The starting design was a 94-residue minibinder modelled against a DUF2384 domain-containing protein from Cytophagales.

Target sequence: MEITVRVEDSEGPFLMELLRKFSFVQDVKQNQSSIASQIDVLWQQKASKLFETRKDFDSWLKNPNQAIDKRIPVDLLSEDGGFEVVTKLMGRLEHGIMA

Starting design: SLKVLPAKDFLRPDPNAMDLSVRMDLEPESPDESDVEIFIRYMVRDLSGYSASEIIAIARRLRDAGARFQDEDGKVYAFSDTMLEALERILAAQ

Co-folded model of the target and the binder:
């Protein structure tokens, strides 16, 4: 059987270590398509140059954005093509275009 | 006594959350046993070298972390509420 478990990022390493100790657990993987992983990639590649802190970036992701018709950027990351939309939106900020 | 959350709650992105895929060898004892109940039963078996207080402390940490399960059918369970109640019940029976 395979299940997906969602936990806070700060508890993720503890849970992975715990789960891997069980004799009935065959494999534990962080989902590479997980939204948290995509956000980490966005931060490392681009957002760390645009936002003063990671907290500022996380807040920007969670708030309605006028450039995408008041949709929330983090919600788009779960949609087909949403990562590209968020990346383009961040590109507007980088070039001084309001987003 | 499992609390079933709407599927959209688990699918909603959370920038402060990590999703883990966990593959397990579990067998039901009855056809009506939920995936969460099976997992708890196996977890208690493997943790038999821990004290009841240590097992409860682990379960409370997972509850406080807001752990959620999604089974193969896509149904979402609140890990902390369901897992802690089932775990406490199993430990009380021992």
């Amino acid at each position: 059987m395979e299940i997906t478990v969602r936990v806070e990022d700060s508890e993720g390493p503890f849970l992975m270590e715990l789960l891997r100790k069980f004799s009935f657990v065959q494999d534990v993987k962080q989902n590479q398509s997980s939204i948290a992983s995509q956000i980490d990639v966005l931060w490392q590649q681009k957002a760390s140059k645009l936002f003063e802190t990671r907290k500022d970036f996380d807040s920007w992701l969670k708030n309605p954005n006028q450039a995408i018709d008041k949709r929330i950027p983090v919600d788009l990351l779960s949609e087909d093509g949403g990562f590209e939309v968020v990346t383009k939106l961040m590109g507007r900020l980088e070039h001084g275009i309001m987003a | 006594s499992l609390k079933v959350l709407p599927a959209k709650d688990f699918l909603r992105p959370d920038p402060n959350a990590m999703d883990l895929s966990v593959r397990m060898d579990l067998e039901p004892e009855s056809p009506d046993e939920s995936d969460v109940e099976i997992f708890i039963r196996y977890m208690v078996r493997d943790l038999s070298g821990y004290s009841a207080s240590e097992i409860i402390a682990i379960a409370r940490r997972l509850r406080d972390a807001g752990a959620r399960f999604q089974d193969e059918d896509g149904k979402v369970y609140a890990f902390s509420d369901t897992m802690l109640e089932a775990l406490e019940r199993i430990l009380a029976a021992q």

The binder's first strand lay between two target strands, hydrogen bonding to the backbone of each. Its second strand paired with target T4 and R6, while two of its helices covered a largely hydrophobic surface running from target F14 to F24. All structures and effects on binding described here were computed, not measured. Each design was built on the template, meaning the best design so far, and judged against it. Residues belong to the binder unless marked as the target's.

The first design was A65L+E72D. A65 had rested against target E11, and E72 had touched target M1 and hydrogen bonded to the backbone of target E2. For this pair, the model expected binding to fall. Leucine found no new partner, and aspartate only grazed target E2, probably because it was one carbon too short to keep the hydrogen bond.

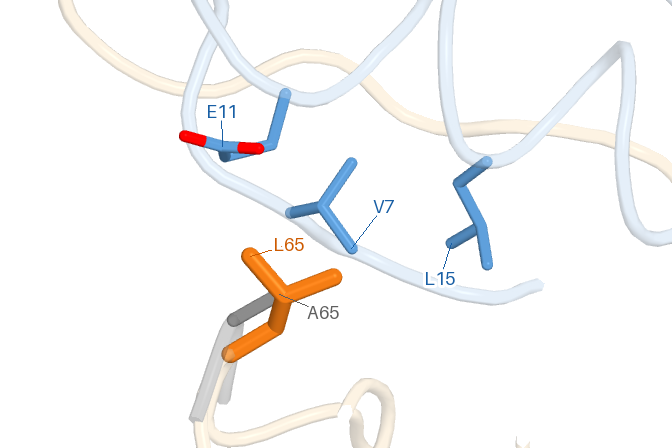
A65L near target V7, E11 and L15, with the old side chain gray, the new one orange and target residues blue. In every panel, a dashed line is a polar contact in that particular model; the discussion ignores those that don't recur across predictions.

In R12W+A65Y, the replaced arginine had formed a salt bridge with target D75, and the alanine had met target E11. This combination was predicted to weaken affinity. W12 reached target L42, K46, F83 and T87, and Y65 added target E8, but the salt bridge disappeared and nearby P13 and P15 lost contacts. The added aromatic surface apparently did not repay those losses.

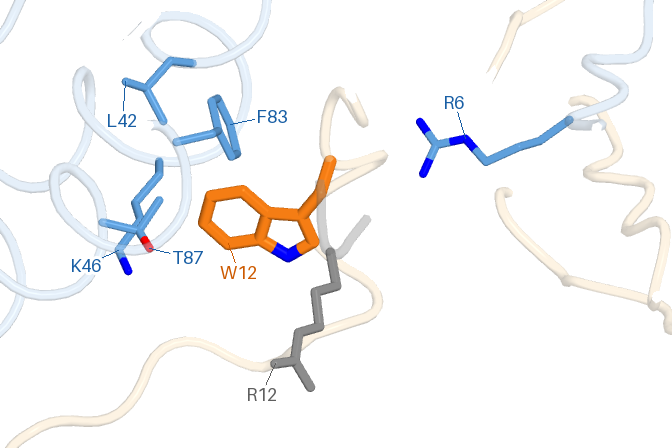
R12W among target R6, L42, K46, F83 and T87.

R23T+Q70R changed both strands. R23 had paired through its backbone with target Q26 and D27 while leaning on the latter, and Q70 had paired with target T4. With these swapped in, the design came out as a stronger predicted binder and became the template. Both backbone pairings survived, and V22 gained packing against target I3, although E72 now sat near the like charge of target E2. Threonine's branched side chain favors strands and may have steadied this one, but either replacement could have supplied the gain.

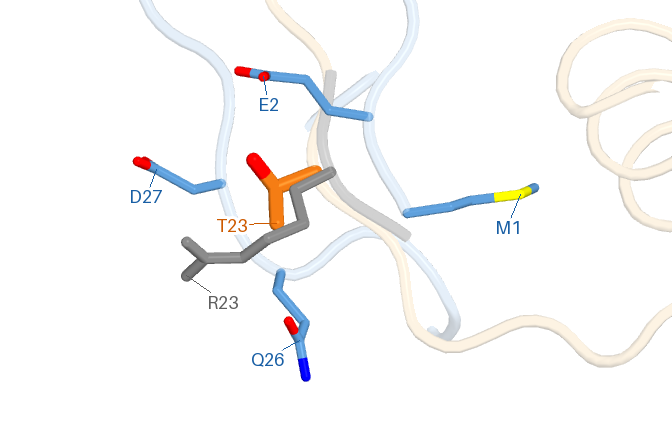
R23T beside target M1, E2, Q26 and D27.

F39Y+R61A altered the helices, where F39 had nestled against target I3, L19 and F24, and R61 had made a salt bridge with target E11 and lain on target F14. Given these replacements, the model expected greatly diminished binding, and it could not place the binder reliably. Putting a hydroxyl among hydrophobic residues and deleting a charge pair were both plausible causes.

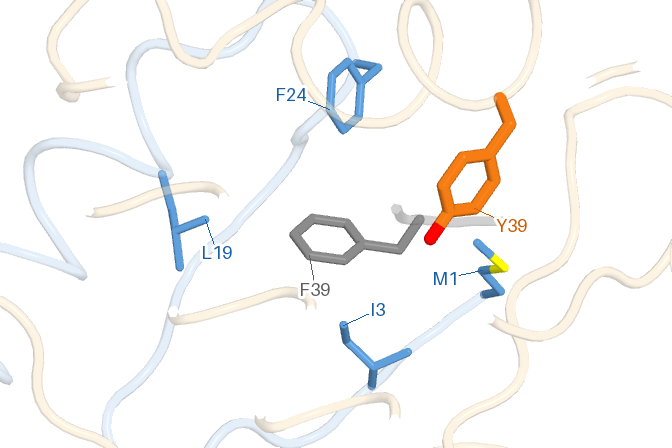
F39Y laid onto the template's pose, near target M1, I3, L19 and F24.

S21R+T23R came next. S21 had touched target E2, hydrogen bonded to target N31 and paired with the backbone of target K29, while T23 had paired with target Q26 and D27. The predicted binding outlook was negative. R21 gained a salt bridge with target E2 and R23 a hydrogen bond to target Q26, but the hydrogen bond to target N31 was gone. That loss, or the cost of ordering two flexible side chains, may have outweighed the gains.

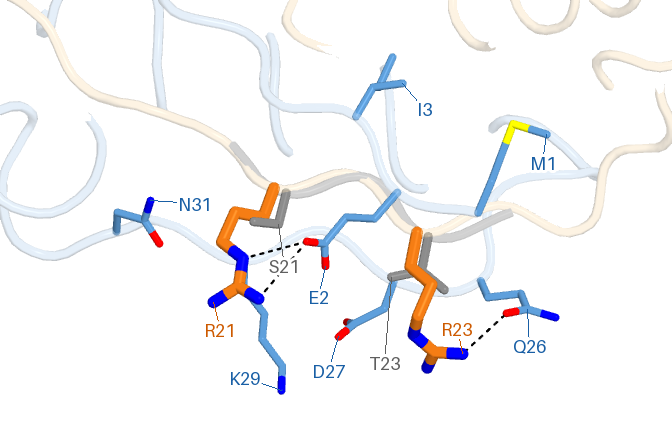
S21R+T23R with target E2, Q26, D27, K29 and N31.

R12D+P13I changed a loop in which R12 had bridged to target D75 and made a backbone hydrogen bond to target R6, and P13 had touched target I35 and V74. The pair was computed to be strongly unfavorable for binding. D12 kept neither bond, and I13 met target I39 instead. Reversing a charge that had complemented an aspartate probably hurt, and removing proline may have loosened the loop.

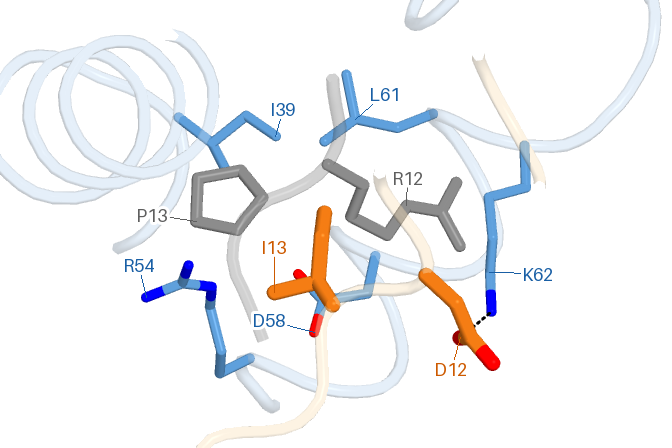
R12D+P13I with target I39, R54, D58, L61 and K62.

Y50N+R68A replaced a tyrosine that had covered target L18, K21 and F22, and an arginine whose backbone had paired with target R6. The model expected binding to drop. A68 preserved the pairing, but N50 made no lasting contact with the target. A small polar amide was presumably a poor substitute for a ring on this mostly nonpolar patch, though a cost from R68A could not be excluded.

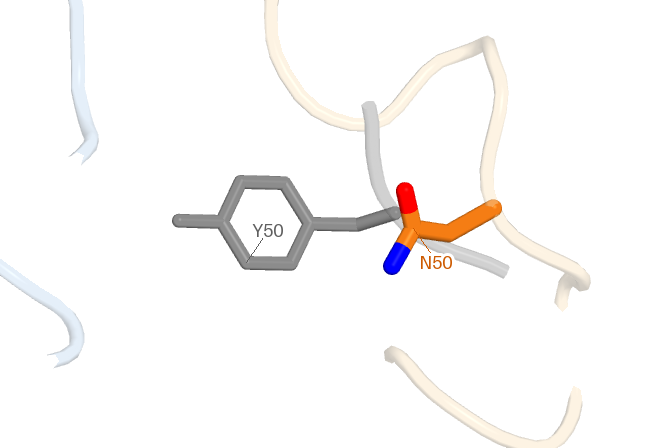
Y50N, with no target residue close enough to be drawn.

In V22S+R68Y, the valine had paired with the backbone of target I3 and packed against target I3 and V25, while R68 had paired with target R6. The prediction was a sharp loss of affinity, with no dependable pose for the complex. Serine is polar and less inclined to form strands than valine, so it may have undermined the middle of the shared sheet. The tyrosine's part remained unknown.

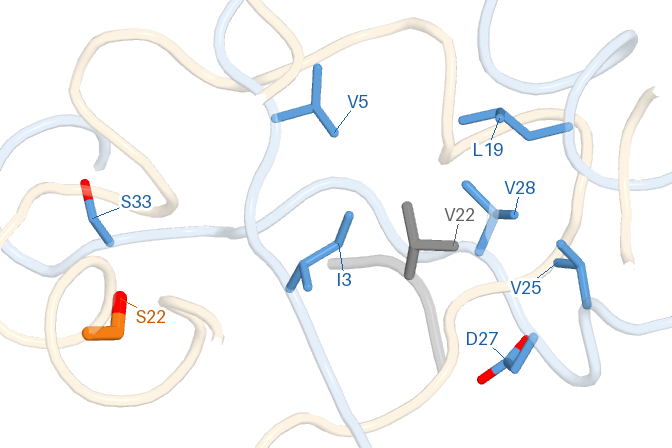
V22S laid onto the template's pose, among target I3, V5, L19, V25 and V28.

D19A+V36F replaced an aspartate that had formed a salt bridge with target R6 and touched target T4 and N31, along with a valine that had met target I3. Swapping these in gave a much weaker predicted binder. A19 retained only its backbone pairing with target N31, and F36 had no stable target contact. M24 and I38 also lost their packing on target M1, suggesting that the larger ring disturbed its neighbors while the strand lost a useful charge.

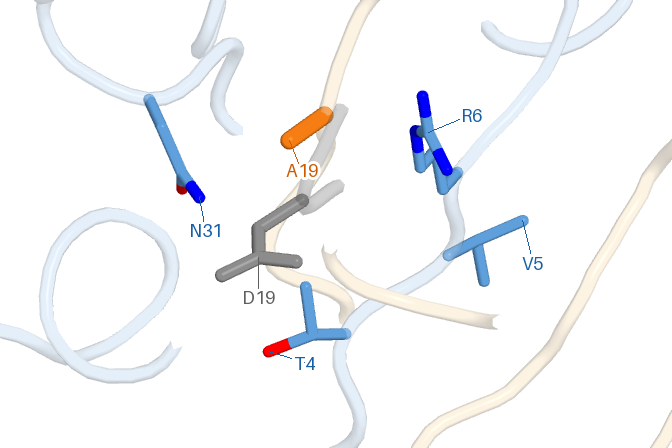
D19A beside target T4, V5, R6 and N31.

F10L+F69Y changed two phenylalanines. F10 had lain along target T4, V5 and R6, and F69 had touched target V5. Given this pair, the model expected severely reduced binding. The binder shifted, leaving L10 just brushing target V41 and Y69 against target I3. Leucine may have lacked the flat surface needed to cover the target strand, or the new hydroxyl may have suited its nonpolar surroundings poorly.

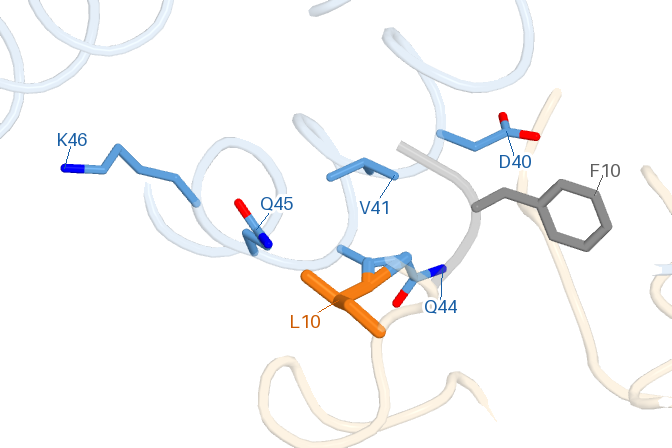
F10L near target D40, V41, Q44, Q45 and K46.

A67G+R68F lay at the entrance to the second strand, where A67 had lightly touched target R6 and V7, and R68 had paired with target R6. The modelled outlook for binding was negative. The backbone bond to target R6 passed to G67, and F68 packed against that arginine. Glycine's flexibility may have carried a cost, but the contacts offered no clear explanation.

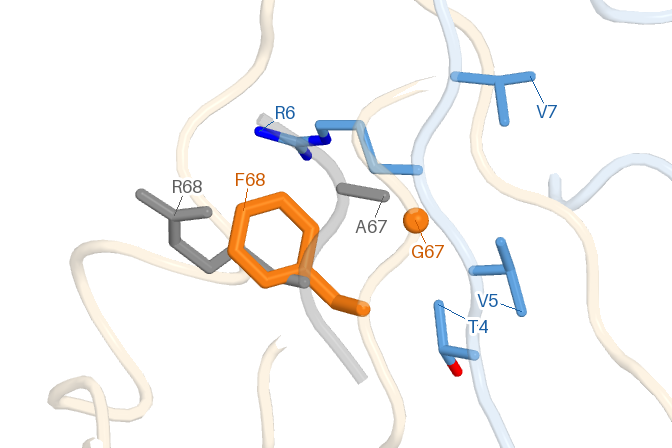
A67G+R68F along target T4, V5, R6 and V7.

S21T+D64N replaced the serine that had contacted target E2, K29 and N31, and a helical aspartate with no regular target partner. The pair was predicted to be favorable for binding, and this design became the template. T21 kept the serine's contacts and added a backbone hydrogen bond to target N31, while N64 grazed target E8. Threonine may have braced the strand while preserving a hydroxyl, and asparagine may have eased repulsion near an acidic residue. Their contributions could not be separated.

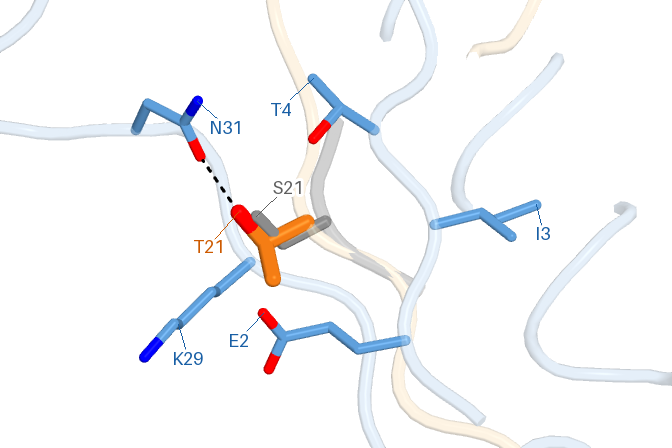
S21T with target E2, I3, T4, K29 and N31.

In T23R+D46E, the threonine had paired with target Q26 and D27, and the aspartate had hydrogen bonded to target S23 while touching target F22 and F24. The model expected binding to fall steeply. Both new residues kept those interactions, so the local contacts did not explain the drop. Elsewhere, V22 lost packing on target I3 and F79 on target L15 and L19, hinting that longer side chains had disturbed the fit.

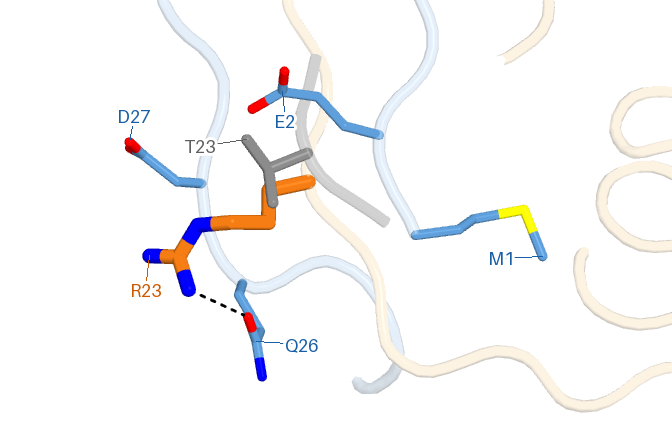
T23R beside target M1, E2, Q26 and D27.

D46S+I58V shortened the same aspartate at target F22, S23 and F24, together with an isoleucine that had spanned target F14 and L18. This was predicted to weaken affinity greatly. S46 touched only target F22, and V58 only target L18. The smaller side chains probably could not reach far enough, giving up the hydrogen bonds to target S23 and some hydrophobic cover.

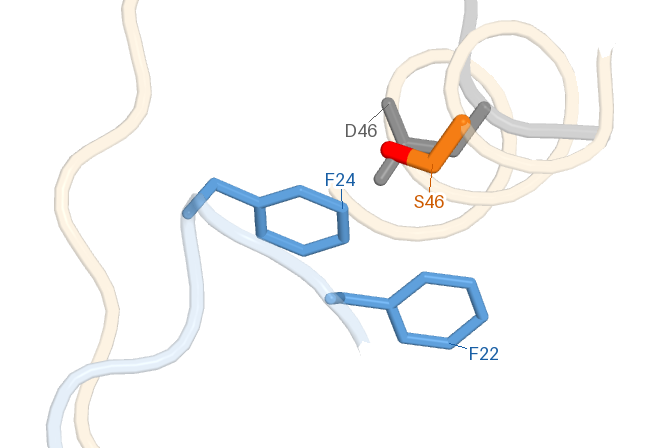
D46S next to target F22 and F24.

D19T+T23W returned to the first strand, where D19 had bridged to target R6 and paired with target N31, and T23 had paired with target Q26 and D27. With these swapped in, the design ended up a far weaker binder in the model. W23 spread over target E2, D27 and K29, while T19 touched target R6 without a salt bridge. As with D19A, the missing charge was a likely cause, although tryptophan may also have suited the strand less well.

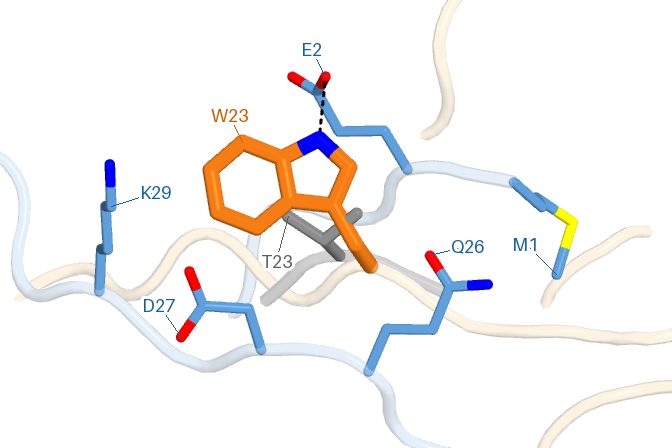
T23W with target M1, E2, Q26, D27 and K29.

L62Q+G66R replaced a leucine seated on target F14 and L15, and a loop glycine that had skimmed target R6. Given these changes, the model expected much poorer binding. Q62 kept only target L15, and R66 gained nothing. A polar amide probably fitted the hydrophobic surface badly, and arginine may have strained a turn that suited glycine.

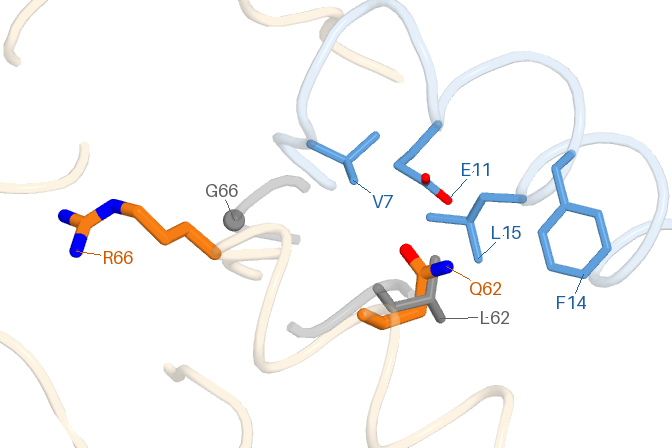
L62Q+G66R near target V7, E11, F14 and L15.

In L26M+A65G, the leucine had touched target M1 and F24, and the alanine had met target E11 and bonded to the backbone of target E8. The computed binding outlook was negative. M26 kept both partners, but G65 lost the hydrogen bond and only brushed target V7 and E8. Glycine may have frayed the end of the helix.

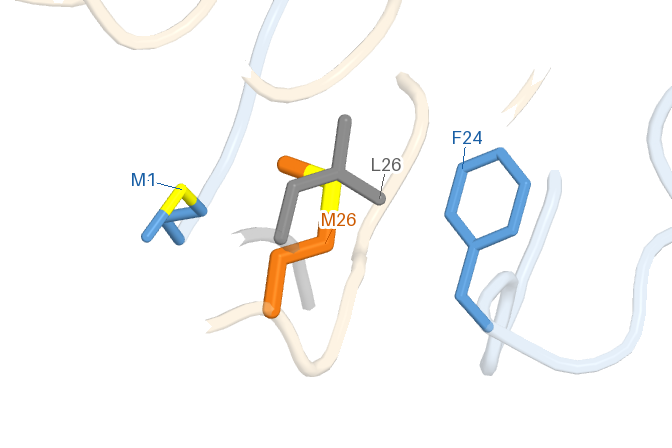
L26M against target M1 and F24.

The best design overall carried S21T+T23 in its first strand, the latter from R23T, together with D64N and Q70R. It was predicted to bind far better than the starting design, and its interface was modelled with confidence.

Final design: SLKVLPAKDFLRPDPNAMDLTVTMDLEPESPDESDVEIFIRYMVRDLSGYSASEIIAIARRLRNAGARFRDEDGKVYAFSDTMLEALERILAAQ

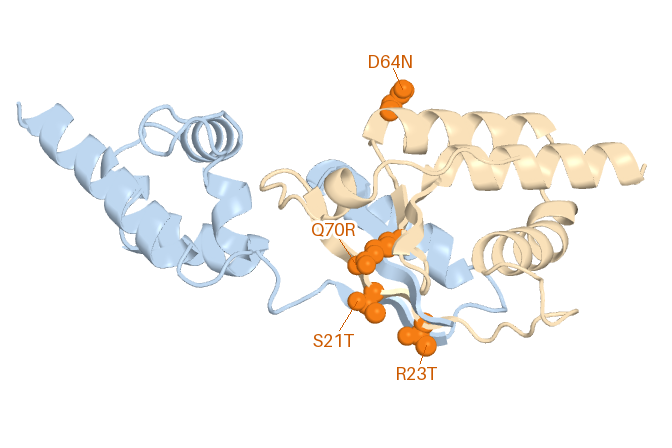
The whole final complex, with the target pale blue, the binder pale orange and the side chains changed by S21T+R23T+D64N+Q70R as orange spheres.

For this target, the predictions favored a binder that completed its sheet, with residues 18 to 24 paired between two target strands and residues 68 and 70 paired with target R6 and T4. Since replacements always came in pairs, preferences at single positions remained inferences. The first strand did best with aspartate at 19 facing target R6, hydrophobic valine at 22, and compact threonines at 21 and 23. N64 and R70 accompanied the gains without a distinct role being established.

Around the sheet, the predictions favored nonpolar side chains on nonpolar surfaces: F10 and F69 along the target's first strand, F39 at target F24, and I58 and L62 over target F14, L15 and L18. They also favored keeping Y50, aspartate at 46 for target S23, arginines at 12 and 61, and alanine at 65. Designs fared worse when they put polar groups at hydrophobic positions, removed salt bridges, changed the length of residue 46, introduced glycine at 65 or 67, or placed large side chains at 21, 23 or 65, even when those side chains made additional contacts.